The target is the ribonuclease VapC from Chloroflexota.

Target sequence: MKICLLRGKTQKLKRRPELNHYVLDSYAVLALLGNEPGASRVEKLMLQAQSGKIKLWMSLINLGEVAYIIERRWGVEKLRAMLAYLEATALLLAEVNKDQVLAAAHIKATYTVGYADAFAIALAKQHTAVLVTGDPEYRQLEHQIDIEWLAE

Starting nanobody, numbered sequentially along the chain: QVQLQESGGGLVQAGGSLRLSCAASGRTDDIGLAGWFRQAPGTEREFVAAIRRKSGLTYYADSVKGRFTISIDKAKNTVYLQMNSLKPEDTAVYYCAAWQFTKGREFYMYWGQGTQVTVSS

Backbone model:
């Protein structure tokens, strides 16, 4: 009954629903693609999502960040290969609708975060999800959303 | 630098099997993800399968699930693709790929030269 319970410091939903939701930002996905220390945690989340134990999300806006980083550095052929790989994983790519755009805009107006980061935050709020990242920019949001910090 | 060398392609009848190998040499310790792509004439290169070198976690395209198995021999730095129940639609040049993502957010991707797989009906 997570959506029926309202806030209060003693009323916070510490015991999440049985199926937890996680959101990956660009940092987390790039860590997954490499041998960074945080990659092993993201990999475990992927395994849990593949087995149906969690839902693992990424906003299409953050996918766009990964995409331009890869294309700028290595070109469109390597980008196409990487996108094909990501689509074969259990990562759920969230469409962006008007409500998400306006929620992200509100976050951008309230906090000093990048516009794409605001979409990751909005998606995490939408699903009452844990945001998985290593980007310190999100530290200002620690009291607003649950954040799992990837190892350096 | 990482160099990738594929082998094991060839001609096979529909329903048959082939095993592809991809031997990696050079600075292979930093490879985090290895995999296979394929390209048929007149099409774009498509993902087939990948494996995380450290954990052994595997990923497959829907078109090959249940028929293909990717594996890795870390001691030999070799990635294998066991292809069973082959169909004419599997005819393509198969490319080994490796992803190397290092500290400082550097990303390197390597391709082999390709090996032809032809499945006749």

All structures and binding outcomes described here were computed, not measured.

The first candidate combined L33I in CDR1, Y59F in CDR2, and F107L and M109L in CDR3, and the predicted effect was positive. The binder's Ile33 and Leu109 kept their predecessors' contacts with target Tyr85 and Lys78, respectively. Phe59, lacking the tyrosine hydroxyl, added target Ala88 to its contacts with Tyr85 and Thr89. Leu107 lost a backbone hydrogen bond to target Trp74 but still lay against it and also reached Met82. Better nonpolar packing may have helped, though no single mutation could be credited. All four were carried forward in the current lead.

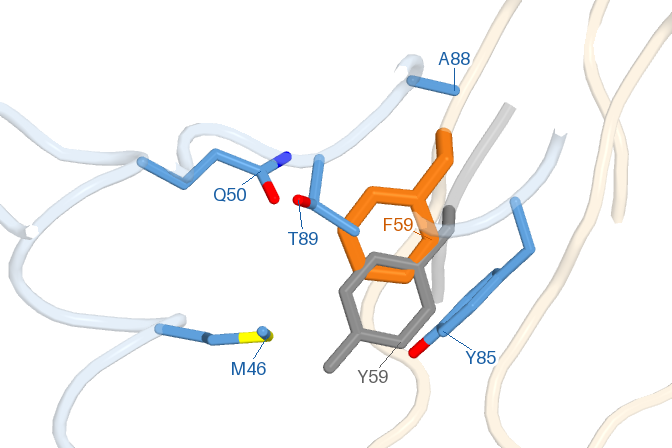
Y59F beside target Tyr85, Ala88 and Thr89, with the old side chain in gray, the new one in orange and target residues in blue. These views use one predicted model apiece and draw its polar contacts as dashes; the text follows the consensus of the predictions, so the two can differ.

Pairing L57Y in CDR2 with L107A was predicted to destabilize the complex severely. In the current lead, Leu57 rested on target Met46, Leu47 and Gln50, and Leu107 on Trp74 and Met82. The candidate could not be placed reliably on the target, so added bulk at one site and lost packing at the other remained possible causes. Neither mutation was kept.

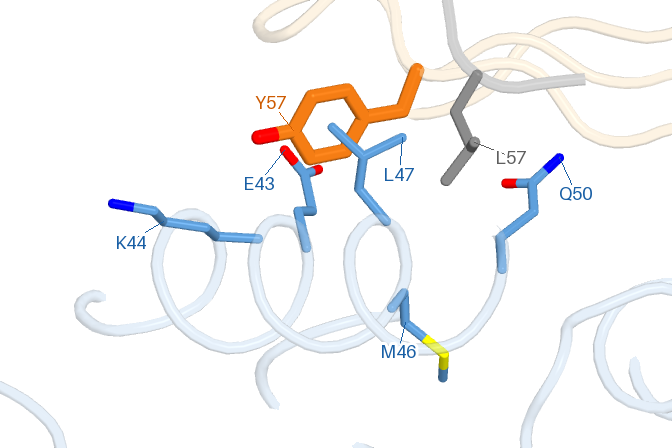
L57Y near target Glu43, Met46, Leu47 and Gln50.

With L57Y alone, the nanobody was predicted to bind more weakly than the current lead. Again no dependable binding position emerged. In this sequence, tyrosine apparently could not take over leucine's fit against target Met46, Leu47 and Gln50, and the lead stood.

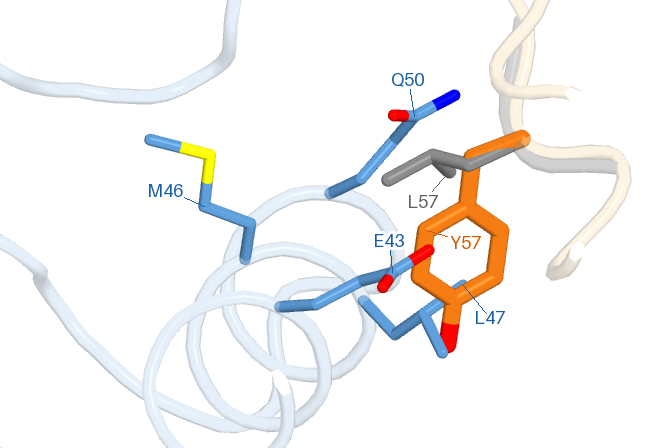
L57Y laid onto the earlier design's pose, near target Glu43, Met46, Leu47 and Gln50.

The CDR3 mutation W99F left predicted binding essentially unchanged. Trp99 had touched target Ala81 and Met82, whereas the smaller phenylalanine touched only Met82. A hydrogen bond from the binder's Arg52 to target Tyr85 also disappeared. These losses seemed to cost little here, but the mutation was not adopted.

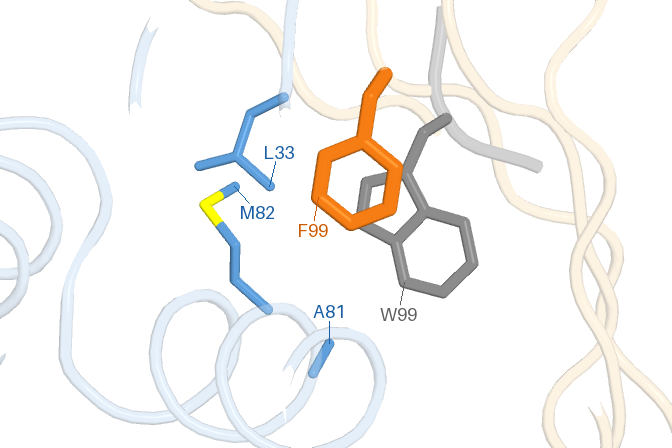
W99F with target Leu33, Ala81 and Met82.

For T58S in CDR2 together with F101W in CDR3, the predicted effect was neutral. Position 58 hydrogen-bonded to target Gln50 through its backbone, which serine did equally well. The larger ring at 101 retained target Leu33 and Asn35 but lost Gly34. Elsewhere, the binder's Phe59 gained target Gln50 while Leu57 lost Met46. Contacts were mostly exchanged, and the current lead remained.

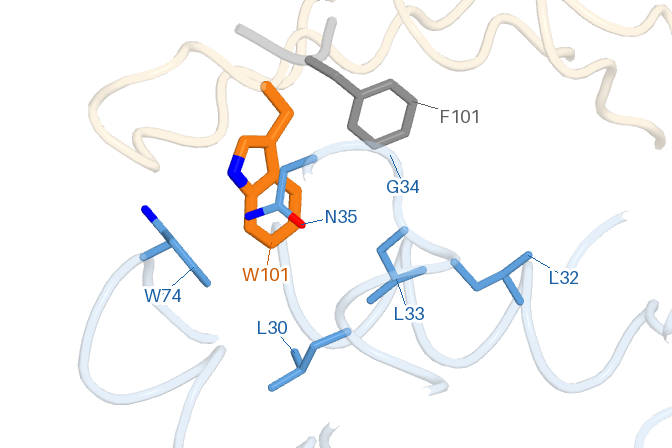
F101W among target Leu33, Gly34, Asn35 and Trp74.

A candidate carrying R52Q, T58A and F59W in CDR2 and R105H in CDR3 was predicted to bind far more weakly. The binder's Arg52 and Arg105 had formed salt bridges with target Glu43 and Glu36, respectively, and both replacements gave up a full positive charge. Tryptophan also brought extra bulk to the site at target Tyr85, Ala88 and Thr89. Without a trustworthy model of the complex, these effects could not be separated, and the set was dropped.

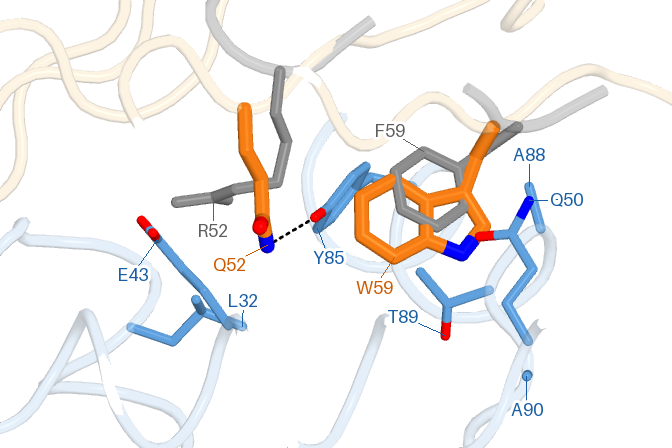
F59W and R52Q with target Leu32, Glu43, Tyr85, Ala88 and Thr89.

Introducing G32T in CDR1 and R52M was predicted to stabilize the complex. Gly32 had made no consistent contact, whereas threonine offered a side chain that met target Asn35. Met52 surrendered arginine's salt bridge to target Glu43 and hydrogen bond to Tyr85, instead nestling against both residues and Leu32. A flexible, nonpolar chain may have suited this partly hydrophobic site, and replacing glycine may have steadied the loop, but their contributions were not isolated. Both mutations entered the current lead.

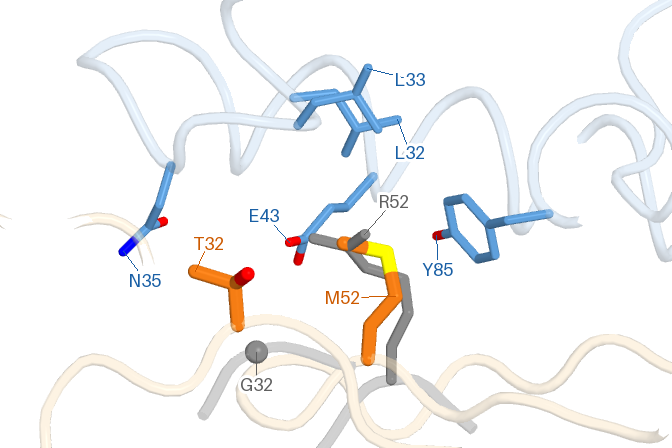
R52M and G32T near target Leu32, Asn35, Glu43 and Tyr85.

The predicted effect of F101H was negative. Phenylalanine had lain against target Leu33, Gly34 and Trp74. Histidine stayed against Gly34 and formed hydrogen bonds to its backbone and to target Glu36, but lost Leu33 and Trp74. Polar bonds, which compete with bonds to water, apparently did not repay the lost hydrophobic contact. Phe101 was retained.

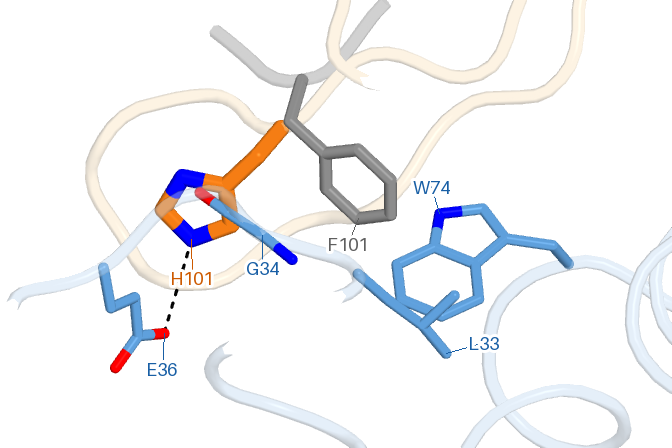
F101H beside target Leu33, Gly34, Glu36 and Trp74.

Together, L57T, F59Y, F101I and R105G were predicted to destabilize the complex greatly. Threonine offered less nonpolar surface to target Met46 and Leu47, Tyr59 restored a hydroxyl, isoleucine removed the ring beside target Trp74, and glycine could not form the salt bridge to target Glu36. No reliable arrangement was found to show which mattered, and none was kept.

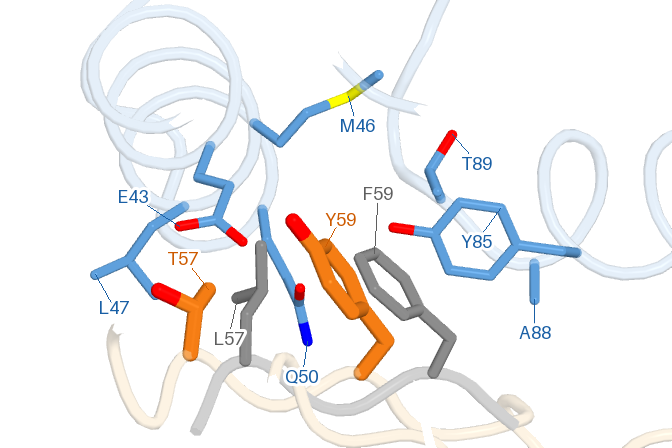
F59Y and L57T near target Met46, Leu47, Tyr85, Ala88 and Thr89.

The combination of F59R with the CDR3 mutations E106L, L107V and L109I also had a strongly negative predicted effect. The binder's Glu106 had only grazed target Trp74, but Phe59 covered Tyr85, Ala88 and Thr89, and both leucines leaned on Lys78. A charge on a largely nonpolar patch, or β-branched side chains in the loop, could have spoiled the fit. The candidate's placement was too uncertain to tell, and the current lead was unchanged.

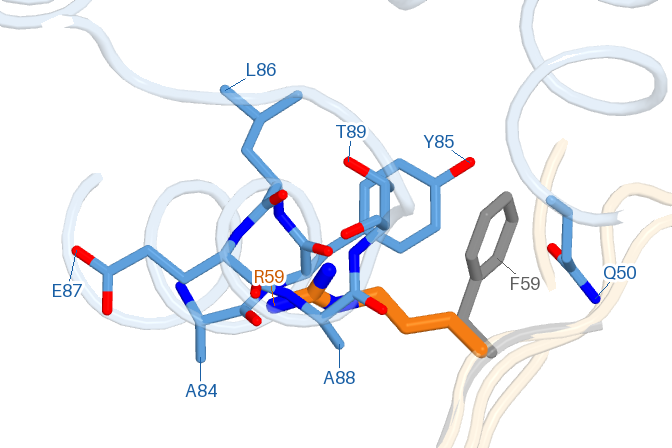
F59R laid onto the earlier design's pose, near target Tyr85, Ala88 and Thr89.

When W99F was joined by E106W, the candidate was predicted to bind more weakly. Phe99 kept target Ala81 and Met82 but lost tryptophan's contact with Lys78. Trp106 settled against target Trp74, and the binder's Leu107 gained Met82. These added contacts brought no net benefit, although the loss could not be assigned to either mutation. The pair was set aside.

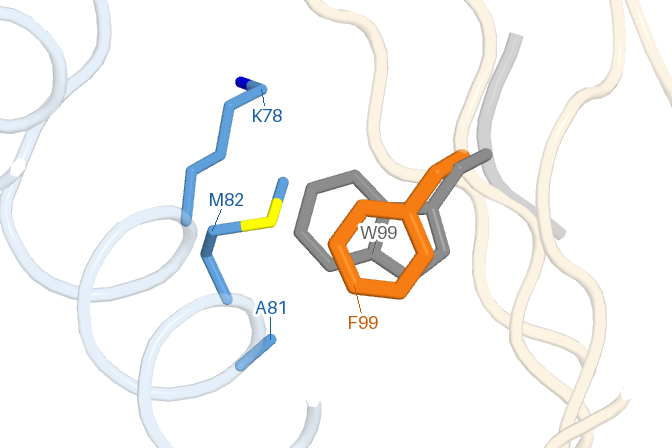
W99F with target Lys78, Ala81 and Met82.

L57Y, now made in the lead containing Thr32 and Met52, was predicted to bind far more tightly. Leucine had touched target Met46 and Leu47. Tyrosine kept both, extended to Gln50 and Thr89, and hydrogen-bonded to the backbone of Ala90, as suits a broad ring with a polar tip. The binder's framework residues Phe37 and Phe47 also gained target Tyr85, and Ser55 gained a backbone hydrogen bond to target Glu43.

The same mutation had been unfavorable before G32T and R52M, so its value depended on that background. Perhaps Met52 let CDR2 settle in a way that accommodated the ring. This candidate became the current lead.

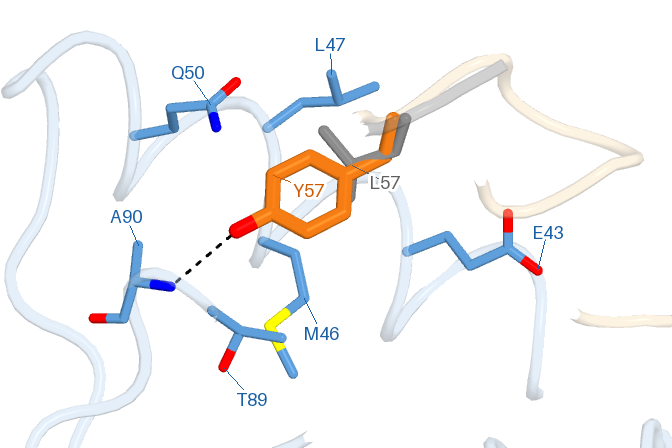
L57Y among target Met46, Leu47, Gln50, Thr89 and Ala90.

Combining W99F with F101H was predicted to destabilize the complex. In the current lead, Trp99 lay against target Leu33 and hydrogen-bonded to its backbone. Phe99 lost both interactions, though it gained target Lys78 and Ala81. His101 made its own bond to that backbone but lost target Trp74. The binder's Arg105 and Glu106 also lost their polar links to target Arg73, suggesting a wider shift of CDR3. Neither mutation was carried forward.

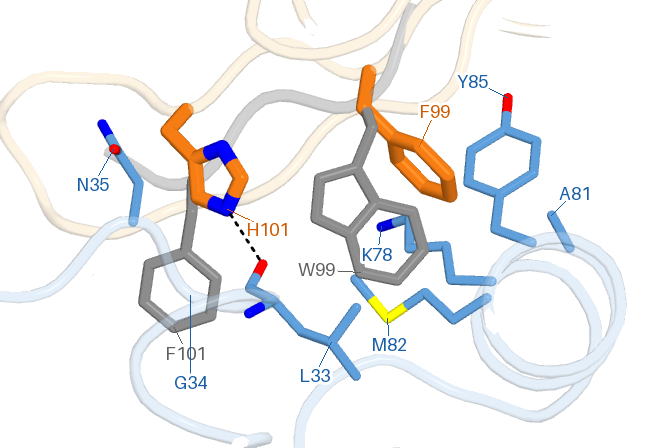
W99F and F101H near target Leu33, Gly34, Asn35, Met82 and Tyr85.

On its own, W99F now had a large negative predicted effect. Phenylalanine kept target Met82 and Tyr85 and added Ala81, but it no longer reached Leu33 and had no ring NH to donate a hydrogen bond. When this mutation had been neutral, Trp99 had not been engaging target Leu33, which may explain the difference. Tryptophan stayed.

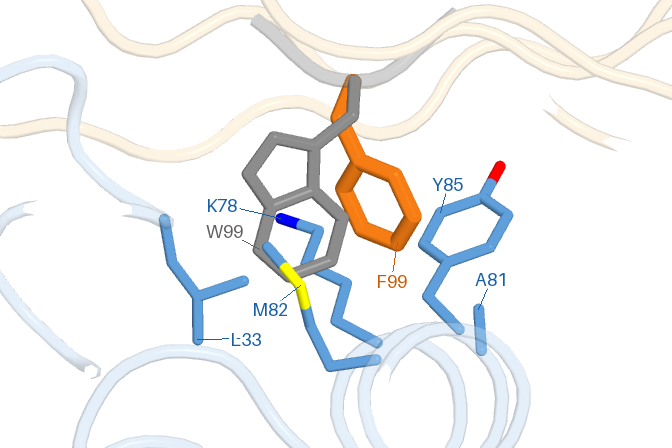
W99F with target Leu33, Ala81, Met82 and Tyr85.

F101H alone was predicted to bind much more weakly than the current lead and was not kept. Phe101 had covered target Gly34 and Trp74, and the histidine variant gave no convincing binding position, consistent with a preference for a nonpolar ring. The contacts did not explain why each single mutation fared worse than the two together.

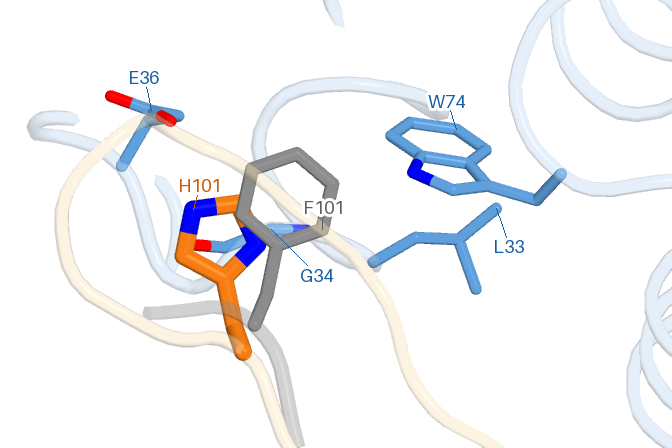
F101H near target Leu33, Gly34, Glu36 and Trp74.

K54N in CDR2 made no appreciable difference to predicted binding. Lysine had hydrogen-bonded to target Asn35, while the shorter asparagine only brushed Asn35 and Glu43. That bond therefore seemed to contribute little, and the current lead kept Lys54.

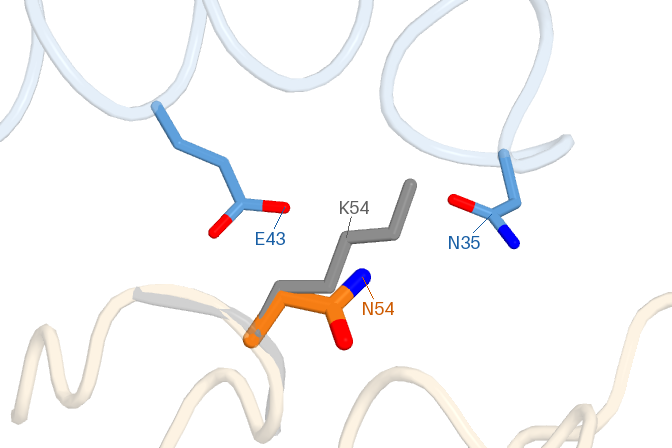
K54N beside target Asn35 and Glu43.

A candidate with T32R, F101I, R105L and L109P was predicted to be far less stable in complex with the target. It put a long, charged side chain where threonine had met target Asn35 and removed the ring at 101. Proline also constrained the backbone where leucine had rested on target Glu77 and Lys78. Arg105 had bonded to target Arg73 through its backbone, which leucine could in principle preserve. The model was too uncertain to single out a cause, and the lead was retained.

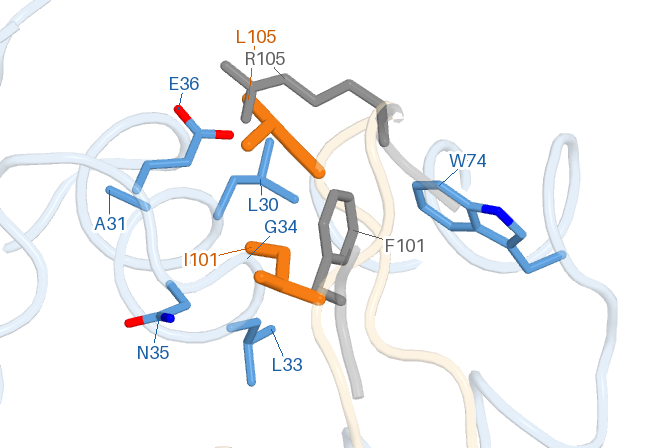
R105L and F101I laid onto the earlier design's pose, near target Gly34, Asn35, Glu36 and Trp74.

The best design overall carried G32T, L33I, R52M, L57Y, Y59F, F107L and M109L. It was predicted to bind far more tightly than the starting nanobody, with a confidently modelled interface.

Final sequence: QVQLQESGGGLVQAGGSLRLSCAASGRTDDITIAGWFRQAPGTEREFVAAIMRKSGYTFYADSVKGRFTISIDKAKNTVYLQMNSLKPEDTAVYYCAAWQFTKGRELYLYWGQGTQVTVSS

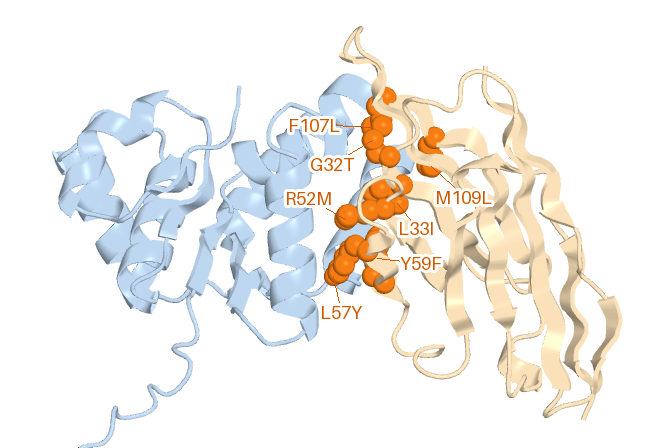
The whole final complex, with the target in pale blue, the binder in pale orange and side chains that differ from the start as orange spheres.

The predictions favored a largely nonpolar binding face with a few well-placed hydrogen bonds. Target Tyr85 was its hub, surrounded by the binder's Ile33, Phe37, Phe47, Ala50, Phe59 and Trp99. The clearest single-residue preferences were tyrosine at 57, spanning target Met46 to Thr89 and bonding to the Ala90 backbone; tryptophan at 99, bonding to the target's Leu33 backbone; and a nonpolar ring at 101, beside target Gly34 and Trp74. Tyr57 was favored only with Thr32 and Met52 present. Phe59 and the leucines at 107 and 109 were supported as part of a group, while position 54 tolerated asparagine.

The predictions argued against histidine at 101 and, once Trp99 engaged target Leu33, against phenylalanine at 99. More tentatively, since these changes came only in combinations, they disfavored charge or extra bulk at 59, smaller side chains at 57 and 107, and proline at 109.